# Mutating a nanobody against an archaeal PqqD family protein

The binder covers a surface of helices, strands and loops on a PqqD family protein from a Candidatus Helarchaeota archaeon, where hydrophobic side chains lie among charged ones. The binder is a 118-residue nanobody with three binding loops, CDR1 to CDR3. All structures and binding effects here are predicted by computation, not measured.

Target sequence, possibly a single domain: MIIEDYALKPSHLGEKVGLNAAERTIFLKNEDGNVSEVLPLVYILWRKANGVNSLEDIIEYTIQRTQKKRDFVVKIVTDVFSNLKENKLIDI

Starting nanobody: QVQLQESGGGLVQAGGSLRLSCAGSGRLIGIFAMAWFRQAPGKEREFVSSISRVDGSTVYRDSVKGRFTIARDNAANAVYLQMNSLKPEDTAVYYCAAIGLEGRIAYWGQGTQVTVSS

Modelled complex:
Amino acid sequence: MIIEDYALKPSHLGEKVGLNAAERTIFLKNEDGNVSEVLPLVYILWRKANGVNSLEDIIEYTIQRTQKKRDFVVKIVTDVFSNLKENKLIDI
Amino acid sequence: QVQLQESGGGLVQAGGSLRLSCAGSGRLIGIFAMAWFRQAPGKEREFVSSISRVDGSTVYRDSVKGRFTIARDNAANAVYLQMNSLKPEDTAVYYCAAIGLEGRIAYWGQGTQVTVSS
Repeated sequence: MIIEDYALKPSHLGEKVGLNAAERTIFLKNEDGNVSEVLPLVYILWRKANGVNSLEDIIEYTIQRTQKKRDFVVKIVTDVFSNLKENKLIDI
Repeated sequence: QVQLQESGGGLVQAGGSLRLSCAGSGRLIGIFAMAWFRQAPGKEREFVSSISRVDGSTVYRDSVKGRFTIARDNAANAVYLQMNSLKPEDTAVYYCAAIGLEGRIAYWGQGTQVTVSS
């Protein structure tokens, strides 16, 4: 999936059901009961997908959080959201 | 649960070649690069090479540039390190690593020994 419209306002689906403290990861369960493991920044971005924040807002947040160049961040955020959609953890 | 497992290490004569493989089990959302590190006896673990999951761009330690090639197979969830023209100073335990969004290593593999005899 390729995400090219950054005005979209995604909404997270599913729920946090636990964490792996040793690996510093979070478990998210979708409506089908399938569990995905995500890194902490992915969890933060998933939470920021609240139907109000646009992908552009989320990209800007990620630039500020990581201090990486925009073109790099765009590729990462769109990949993260594509994977979240594939796992039914985002409505976009 | 994500786990990384290296294979392909061994004993080889100087000038020889080895191909290391790293396979990941499970899927962790937020990994955007894979890397190889190595650690020789009595030395600190050092960066060898990395490849971006997103655009395929590669980085190499200067001392291996032109001799080592990193490649990935997204379908197989795997990364490879082709090591040519091996030298005794390449002797080390080689570790696969997964790099997360913030540039931090999220997972290390268990390591595979590479020994280059003169």

Numbering is sequential along each chain and follows no antibody scheme. Every mutation is in the binder, and each variant is built on and compared with the incumbent, the best design so far.

## CDR1 and the target's strands

Does L28F compromise binding? Yes, predicted binding is severely compromised. The binder's L28 rests against target T25, E37, V38 and L39, whereas the phenylalanine variant cannot be placed on the target with confidence. A rigid aromatic ring may be too bulky for this spot.

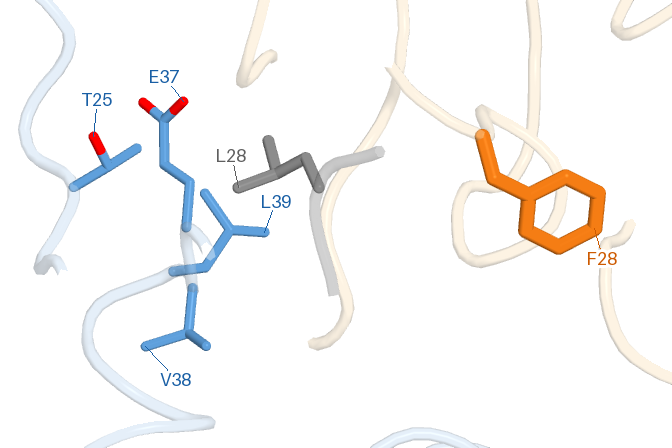
L28F laid onto the earlier design's pose near target T25, E37, V38 and L39, with the old side chain gray, the new one orange and target residues blue. Each close-up shows one of several predicted models, with close polar atoms joined by dashes; the discussion ignores those that don't recur across predictions.

Does G30S+I31G gain or lose affinity? It loses a great deal of predicted affinity. In CDR1, G30 only grazes target L39 and V42, and I31 grazes L39, yet the variant has no reliable binding position. Moving a flexible glycine along the loop may alter its shape, though the two mutations cannot be judged separately.

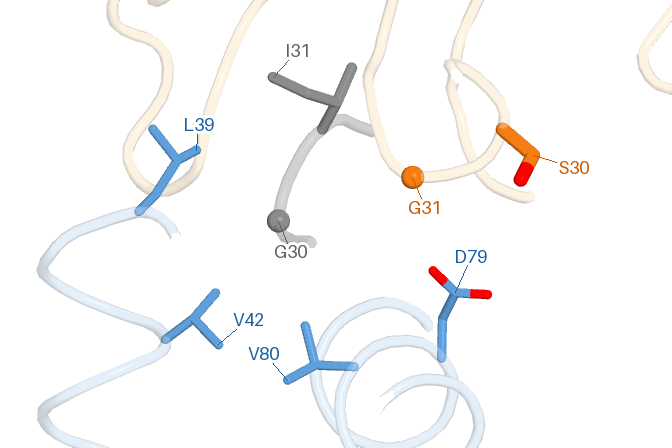
G30S+I31G laid onto the earlier design's pose, with target L39, V42, D79 and V80.

## CDR3, CDR1 and the surface around target L39

What does R104Q do to predicted binding? Improvement. The binder's R104, in CDR3, puts a positive charge near target R24, while neutral glutamine just brushes target L39. Relief of that repulsion is the likely benefit, and R104Q joins the incumbent.

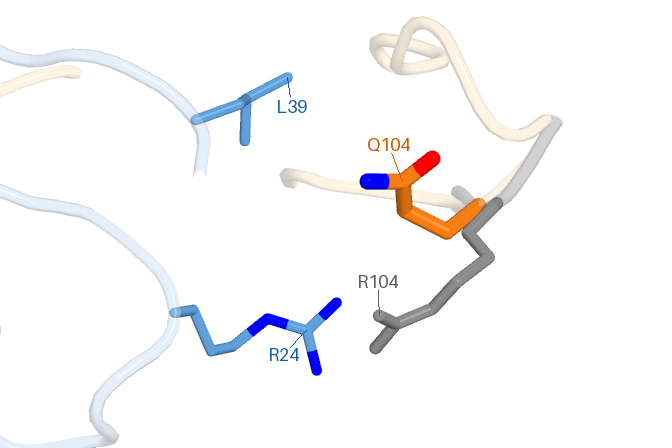
R104Q with target R24 and L39.

Does L28F+I105T reduce the binder's hold? Yes, the modelled hold is greatly reduced. Leucine 28 lies against target E37, V38 and L39, but phenylalanine makes no lasting contact, and the binder's I29 loses its backbone hydrogen bonds to target E37 and L39. Position 105, in CDR3, has no consistent contact before or after. L28F is the likelier cause, given its earlier result alone.

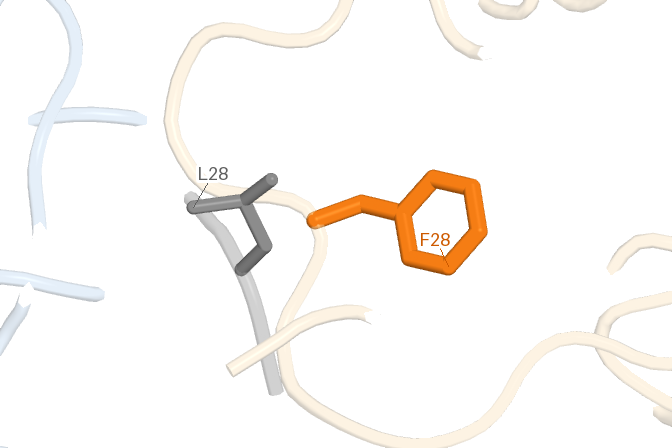
L28F with the old binder laid onto the new pose, and no target residue near enough to draw.

## CDR2 and CDR3 against the helices

Is binding compromised by L101G? Yes, heavily, according to the prediction. The binder's L101 reaches from CDR3 to target L41 and I76, and with glycine there the model finds no convincing complex. Removing the side chain probably strips away a hydrophobic anchor and may also loosen the loop.

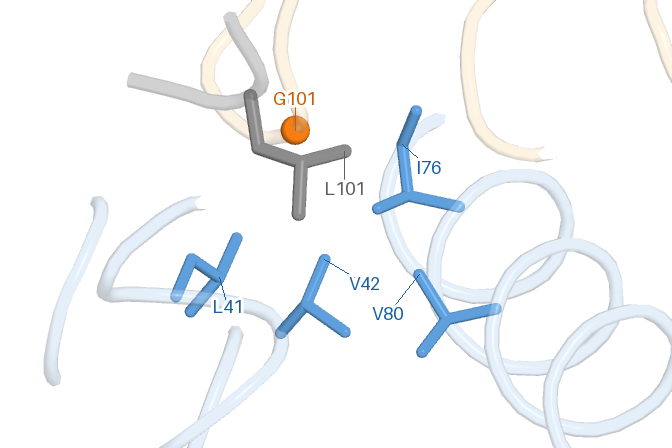
L101G with target L41, V42, I76 and V80.

Does V54I+A106P raise or lower affinity? It raises predicted affinity substantially. In CDR2, V54 touches target K75 and I76, while the longer isoleucine touches K75 and D79. In CDR3, proline keeps alanine's contact with target L39 and adds E23. The binder's L28 also gains contact with target T25, and its Y107 with target E37.

Fuller packing and a stiffer CDR3 could both contribute, so neither mutation takes the credit alone. Both are carried forward, alongside R104Q.

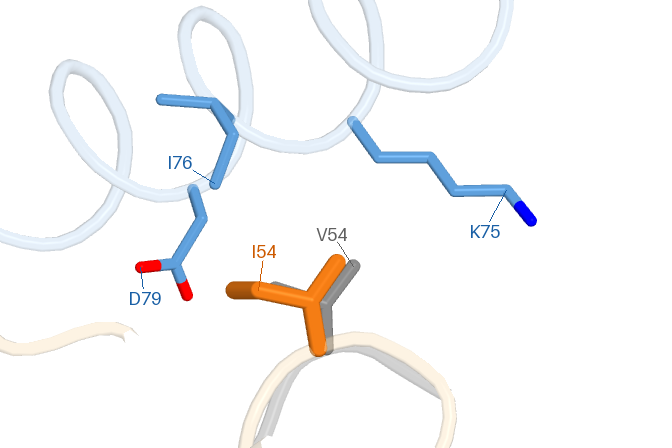
V54I with target K75, I76 and D79.

How would you sum up the predicted effect of E102D? A steep decline. Glutamate and aspartate at this CDR3 position both lie against target L41 and form a salt bridge with target R65, so the contacts do not explain the result. The shorter aspartate may reach its partner less comfortably.

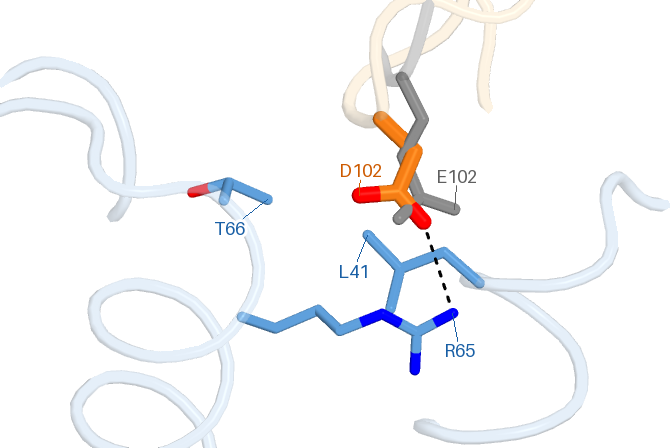
E102D with target L41, R65 and T66.

## The loops around target E37 and L39

Does I29T loosen the hold on the target? Yes, the computed hold is much looser. Like the binder's I29, threonine makes backbone hydrogen bonds to target E37 and L39 and nestles against V38, V42 and N83. It even adds a hydrogen bond to N83. That bond apparently cannot repay the cost of putting a smaller, polar side chain beside the target's valines.

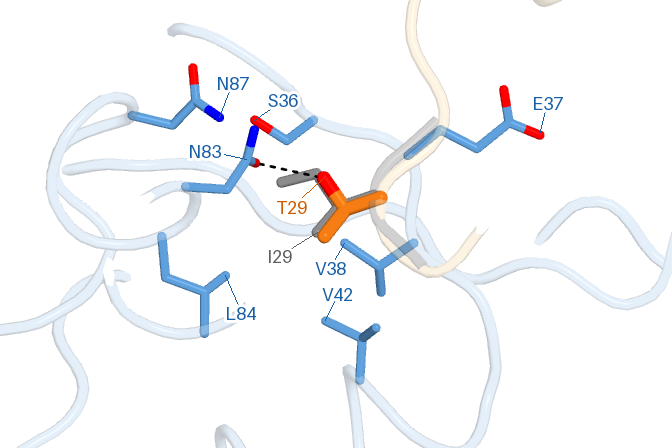
I29T with target E37, V38, V42, N83 and their neighbors.

Does binding suffer with Q104D? Yes, it is predicted to weaken. Glutamine skims target L39 and P40, while aspartate sits more closely against L39, and the binder's L101 picks up target F72. More contact brings no benefit here, perhaps because a charge beside leucine is costly. With glutamine ahead of both arginine and aspartate, this position seems to prefer a neutral residue.

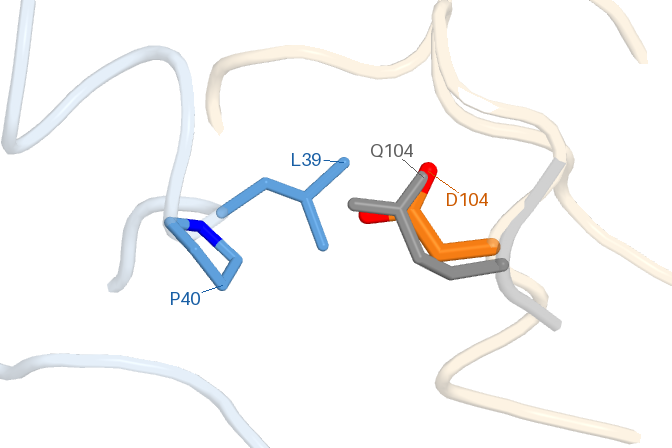
Q104D with target L39 and P40.

Is affinity gained or lost with G100S? Much is lost in the prediction. Either residue at this CDR3 position makes only glancing contact with target L39, but other contacts change. The binder's R27 loses its salt bridge to target E86 and gains a backbone hydrogen bond to E37. Binder L28 leaves target T25, and binder L101 leaves target L41. Glycine may allow a loop shape or close fit that serine disturbs.

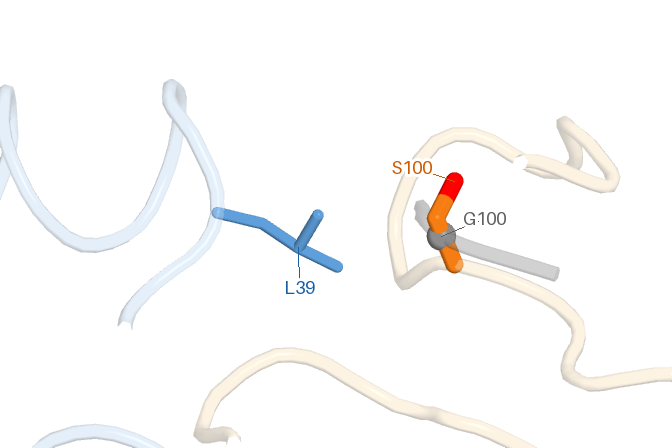
G100S with target L39.

## CDR1 and CDR2 along the helical face

What, briefly, is the predicted consequence of R27E? A large drop. In CDR1, R27 forms a hydrogen bond with target N83 and a salt bridge with target E86. Glutamate makes neither and merely brushes target E37. The binder shifts, and its I54 loses contact with target D79. A negative charge is probably unwelcome beside these acidic target residues.

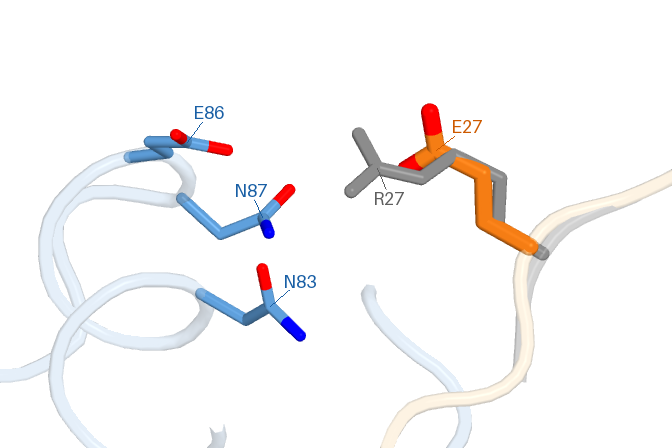
R27E with target N83, E86 and N87.

Does F32Y+Q104D weaken the binder's grip? Yes, the expected grip is weaker. In CDR1, tyrosine keeps phenylalanine's contact with target I76 and adds F72. Position 104 trades light contact with target L39 and P40 for a salt bridge to K68. The binder's Y107 gains contact with target L39 and a hydrogen bond to the E23 backbone, but loses its bond to E37.

Binder R27 also loses its salt bridge to target E86, and binder I54 leaves target K75. Since Q104D is unfavorable alone, the tyrosine's own effect remains uncertain.

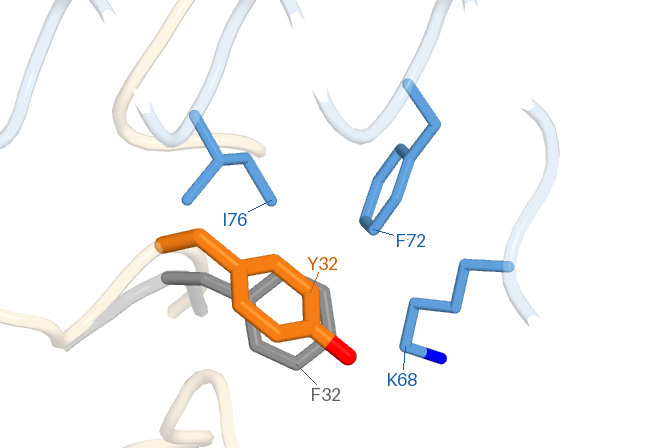
F32Y with target K68, F72 and I76.

Does I54L impair binding? No, predicted binding is about the same. Isoleucine lies against target K75 and D79, whereas leucine keeps only D79, and the binder's Y107 gains a hydrogen bond to target N20. This CDR2 position appears to accept either shape of hydrophobic side chain. The incumbent keeps I54.

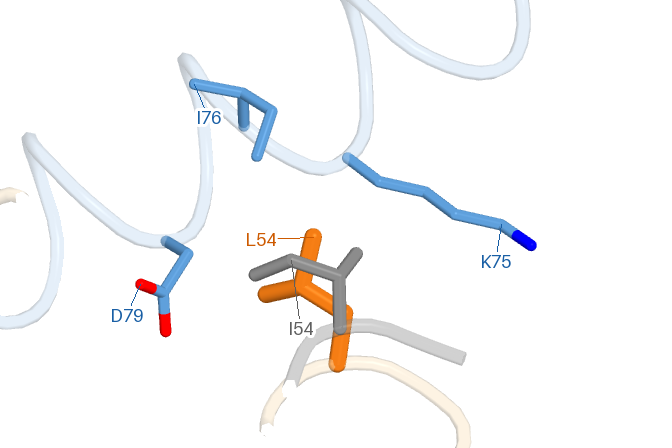
I54L with target K75, I76 and D79.

## CDR1 and CDR3 across the site

Does affinity rise or fall with L28I+E102D? It falls in the model. Isoleucine preserves leucine's contacts with target T25, E37, V38 and L39. Aspartate stays against target L41 but lacks glutamate's salt bridge to R65, a plausible source of the loss. The drop is milder than with E102D alone, but L28I is untested by itself.

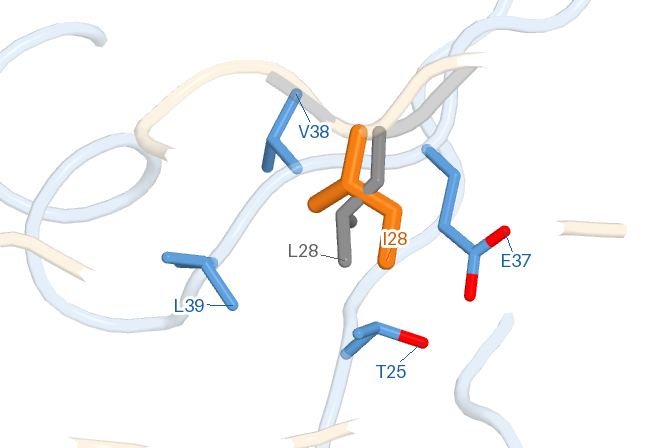
L28I with target T25, E37, V38 and L39.

In short, what does G100S+E102D mean for predicted binding? A sharp decline. Serine grazes target L39 just as glycine does, while aspartate keeps neither glutamate's contact with target L41 nor its bridge to R65. Binder L28 also loses target T25, and binder Y107 no longer lies against target E37. Each mutation is costly alone, so both probably contribute.

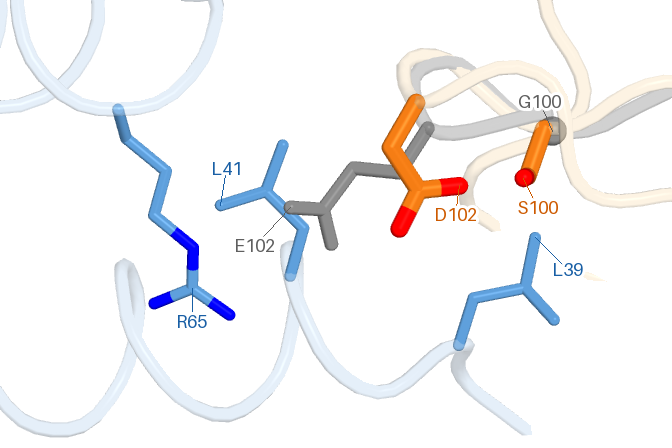
G100S+E102D with target L39, L41 and R65.

Does I29S+Q104V lessen the hold on the target? Yes, the predicted hold is far poorer. The incumbent's I29 bonds to the target backbone and fits against V38, V42 and N83, while its Q104 only skims target L39 and P40. The variant yields no dependable complex. The result with threonine makes the small, polar serine a suspect, but valine's share is unknown.

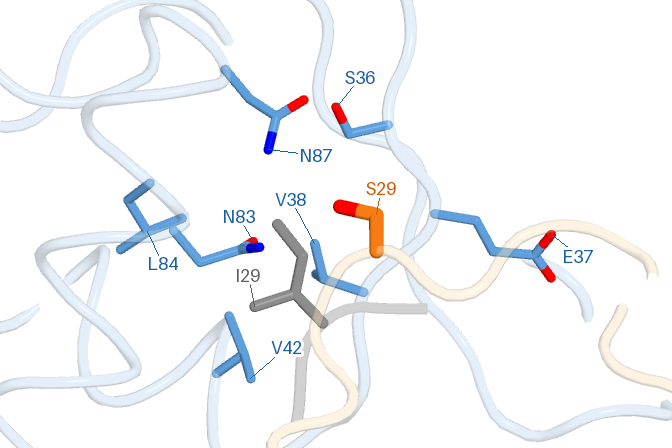
I29S with target E37, V38, V42, N83 and their neighbors.

Is binding harmed by L28W+P106H? Yes, the computed harm is large. The binder's L28 contacts target T25 and E37 through L39, and its P106 contacts target E23 and L39. With both replaced, the binder's placement becomes uncertain. Tryptophan may crowd the site as phenylalanine seems to, although histidine could contribute too.

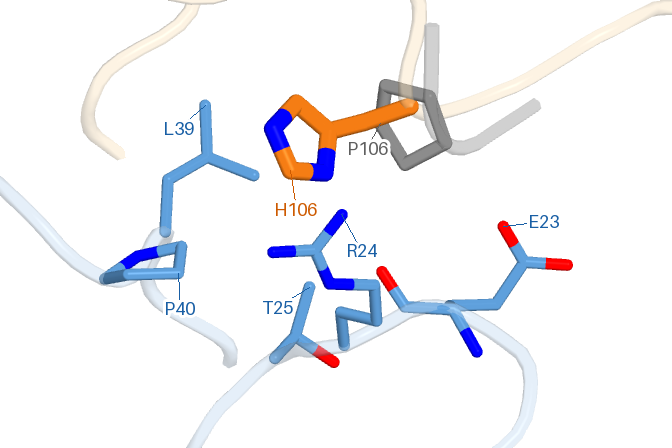
P106H with target E23, R24, T25, L39 and P40.

Does E102D+Q104D add affinity or cost it? It costs a great deal of predicted affinity. D102 retains the salt bridge to target R65 but loses glutamate's contact with L41. D104, like glutamine, lightly touches target L39 and P40. Both mutations are unfavorable singly, and keeping the bridge does not appear to be enough.

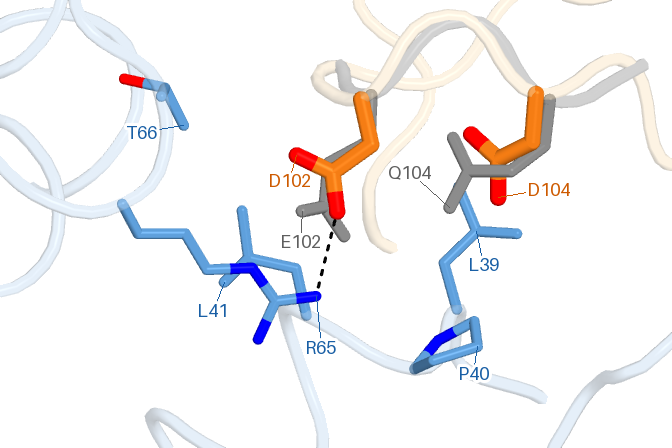
E102D+Q104D with target L39, P40, L41, R65 and T66.

How is the predicted effect of I31Y+P106A best described? A major decline. The binder's I31 grazes target L39 and its P106 rests on target E23 and L39, but the variant has no trustworthy position on the target. Tyrosine may crowd CDR1, and returning to alanine may relax CDR3. The pair leaves these explanations unresolved.

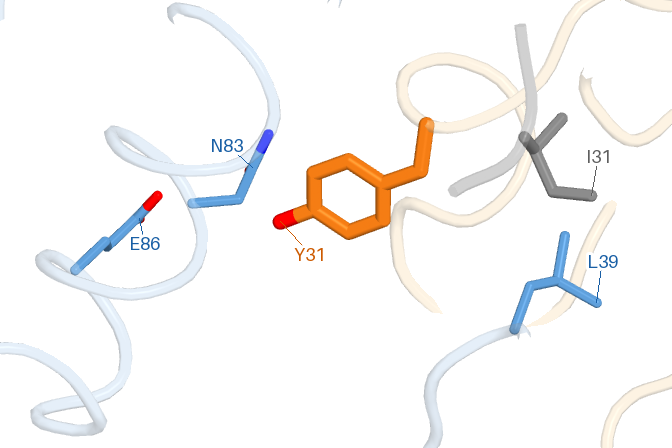
I31Y laid onto the earlier design's pose, with target L39, N83 and E86.

## The whole interface

The best design overall carries V54I+R104Q+A106P. It is predicted to bind far better than the starting nanobody, and its interface is modelled with confidence.

Final sequence: QVQLQESGGGLVQAGGSLRLSCAGSGRLIGIFAMAWFRQAPGKEREFVSSISRIDGSTVYRDSVKGRFTIARDNAANAVYLQMNSLKPEDTAVYYCAAIGLEGQIPYWGQGTQVTVSS

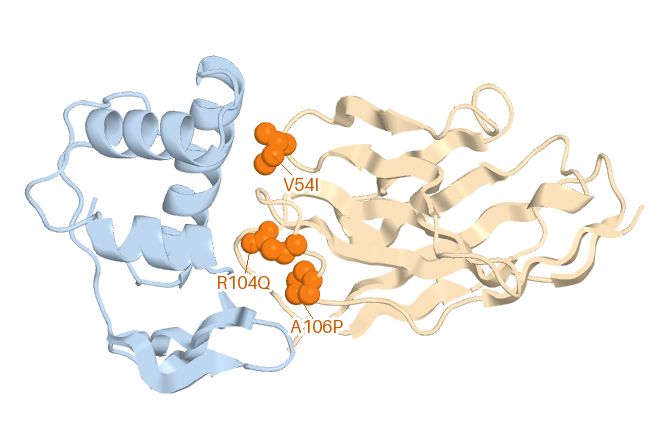
The final complex, with the target pale blue, the binder pale orange and the side chains that differ from the start as orange spheres.

What does this target want from a binder? The predictions favor aliphatic side chains at the main anchors. These are binder L28 against target T25 and E37 through L39, I29 against target V38 and V42, and L101 against target L41, T66 and I76. The backbone of binder I29 also pairs with that of target E37 and L39.

Around these anchors, the predictions favor arginine at binder position 27 for target E86, full-length glutamate at 102 for target R65, neutral glutamine at 104 and glycine at 100. Isoleucine or leucine suits position 54, and proline at 106 is favorable in combination with I54. The binder's R53 pairs with target D79, its F32 meets target I76, and its Y107 meets target E23 and E37, though none is mutated alone.

The predictions argue against aromatic bulk at binder position 28, small polar residues at 29, removing the side chain at 101, charge reversal at 27, shortening the acid at 102, and either arginine or aspartate at 104. An extra hydrogen bond or salt bridge is no guarantee of better predicted binding.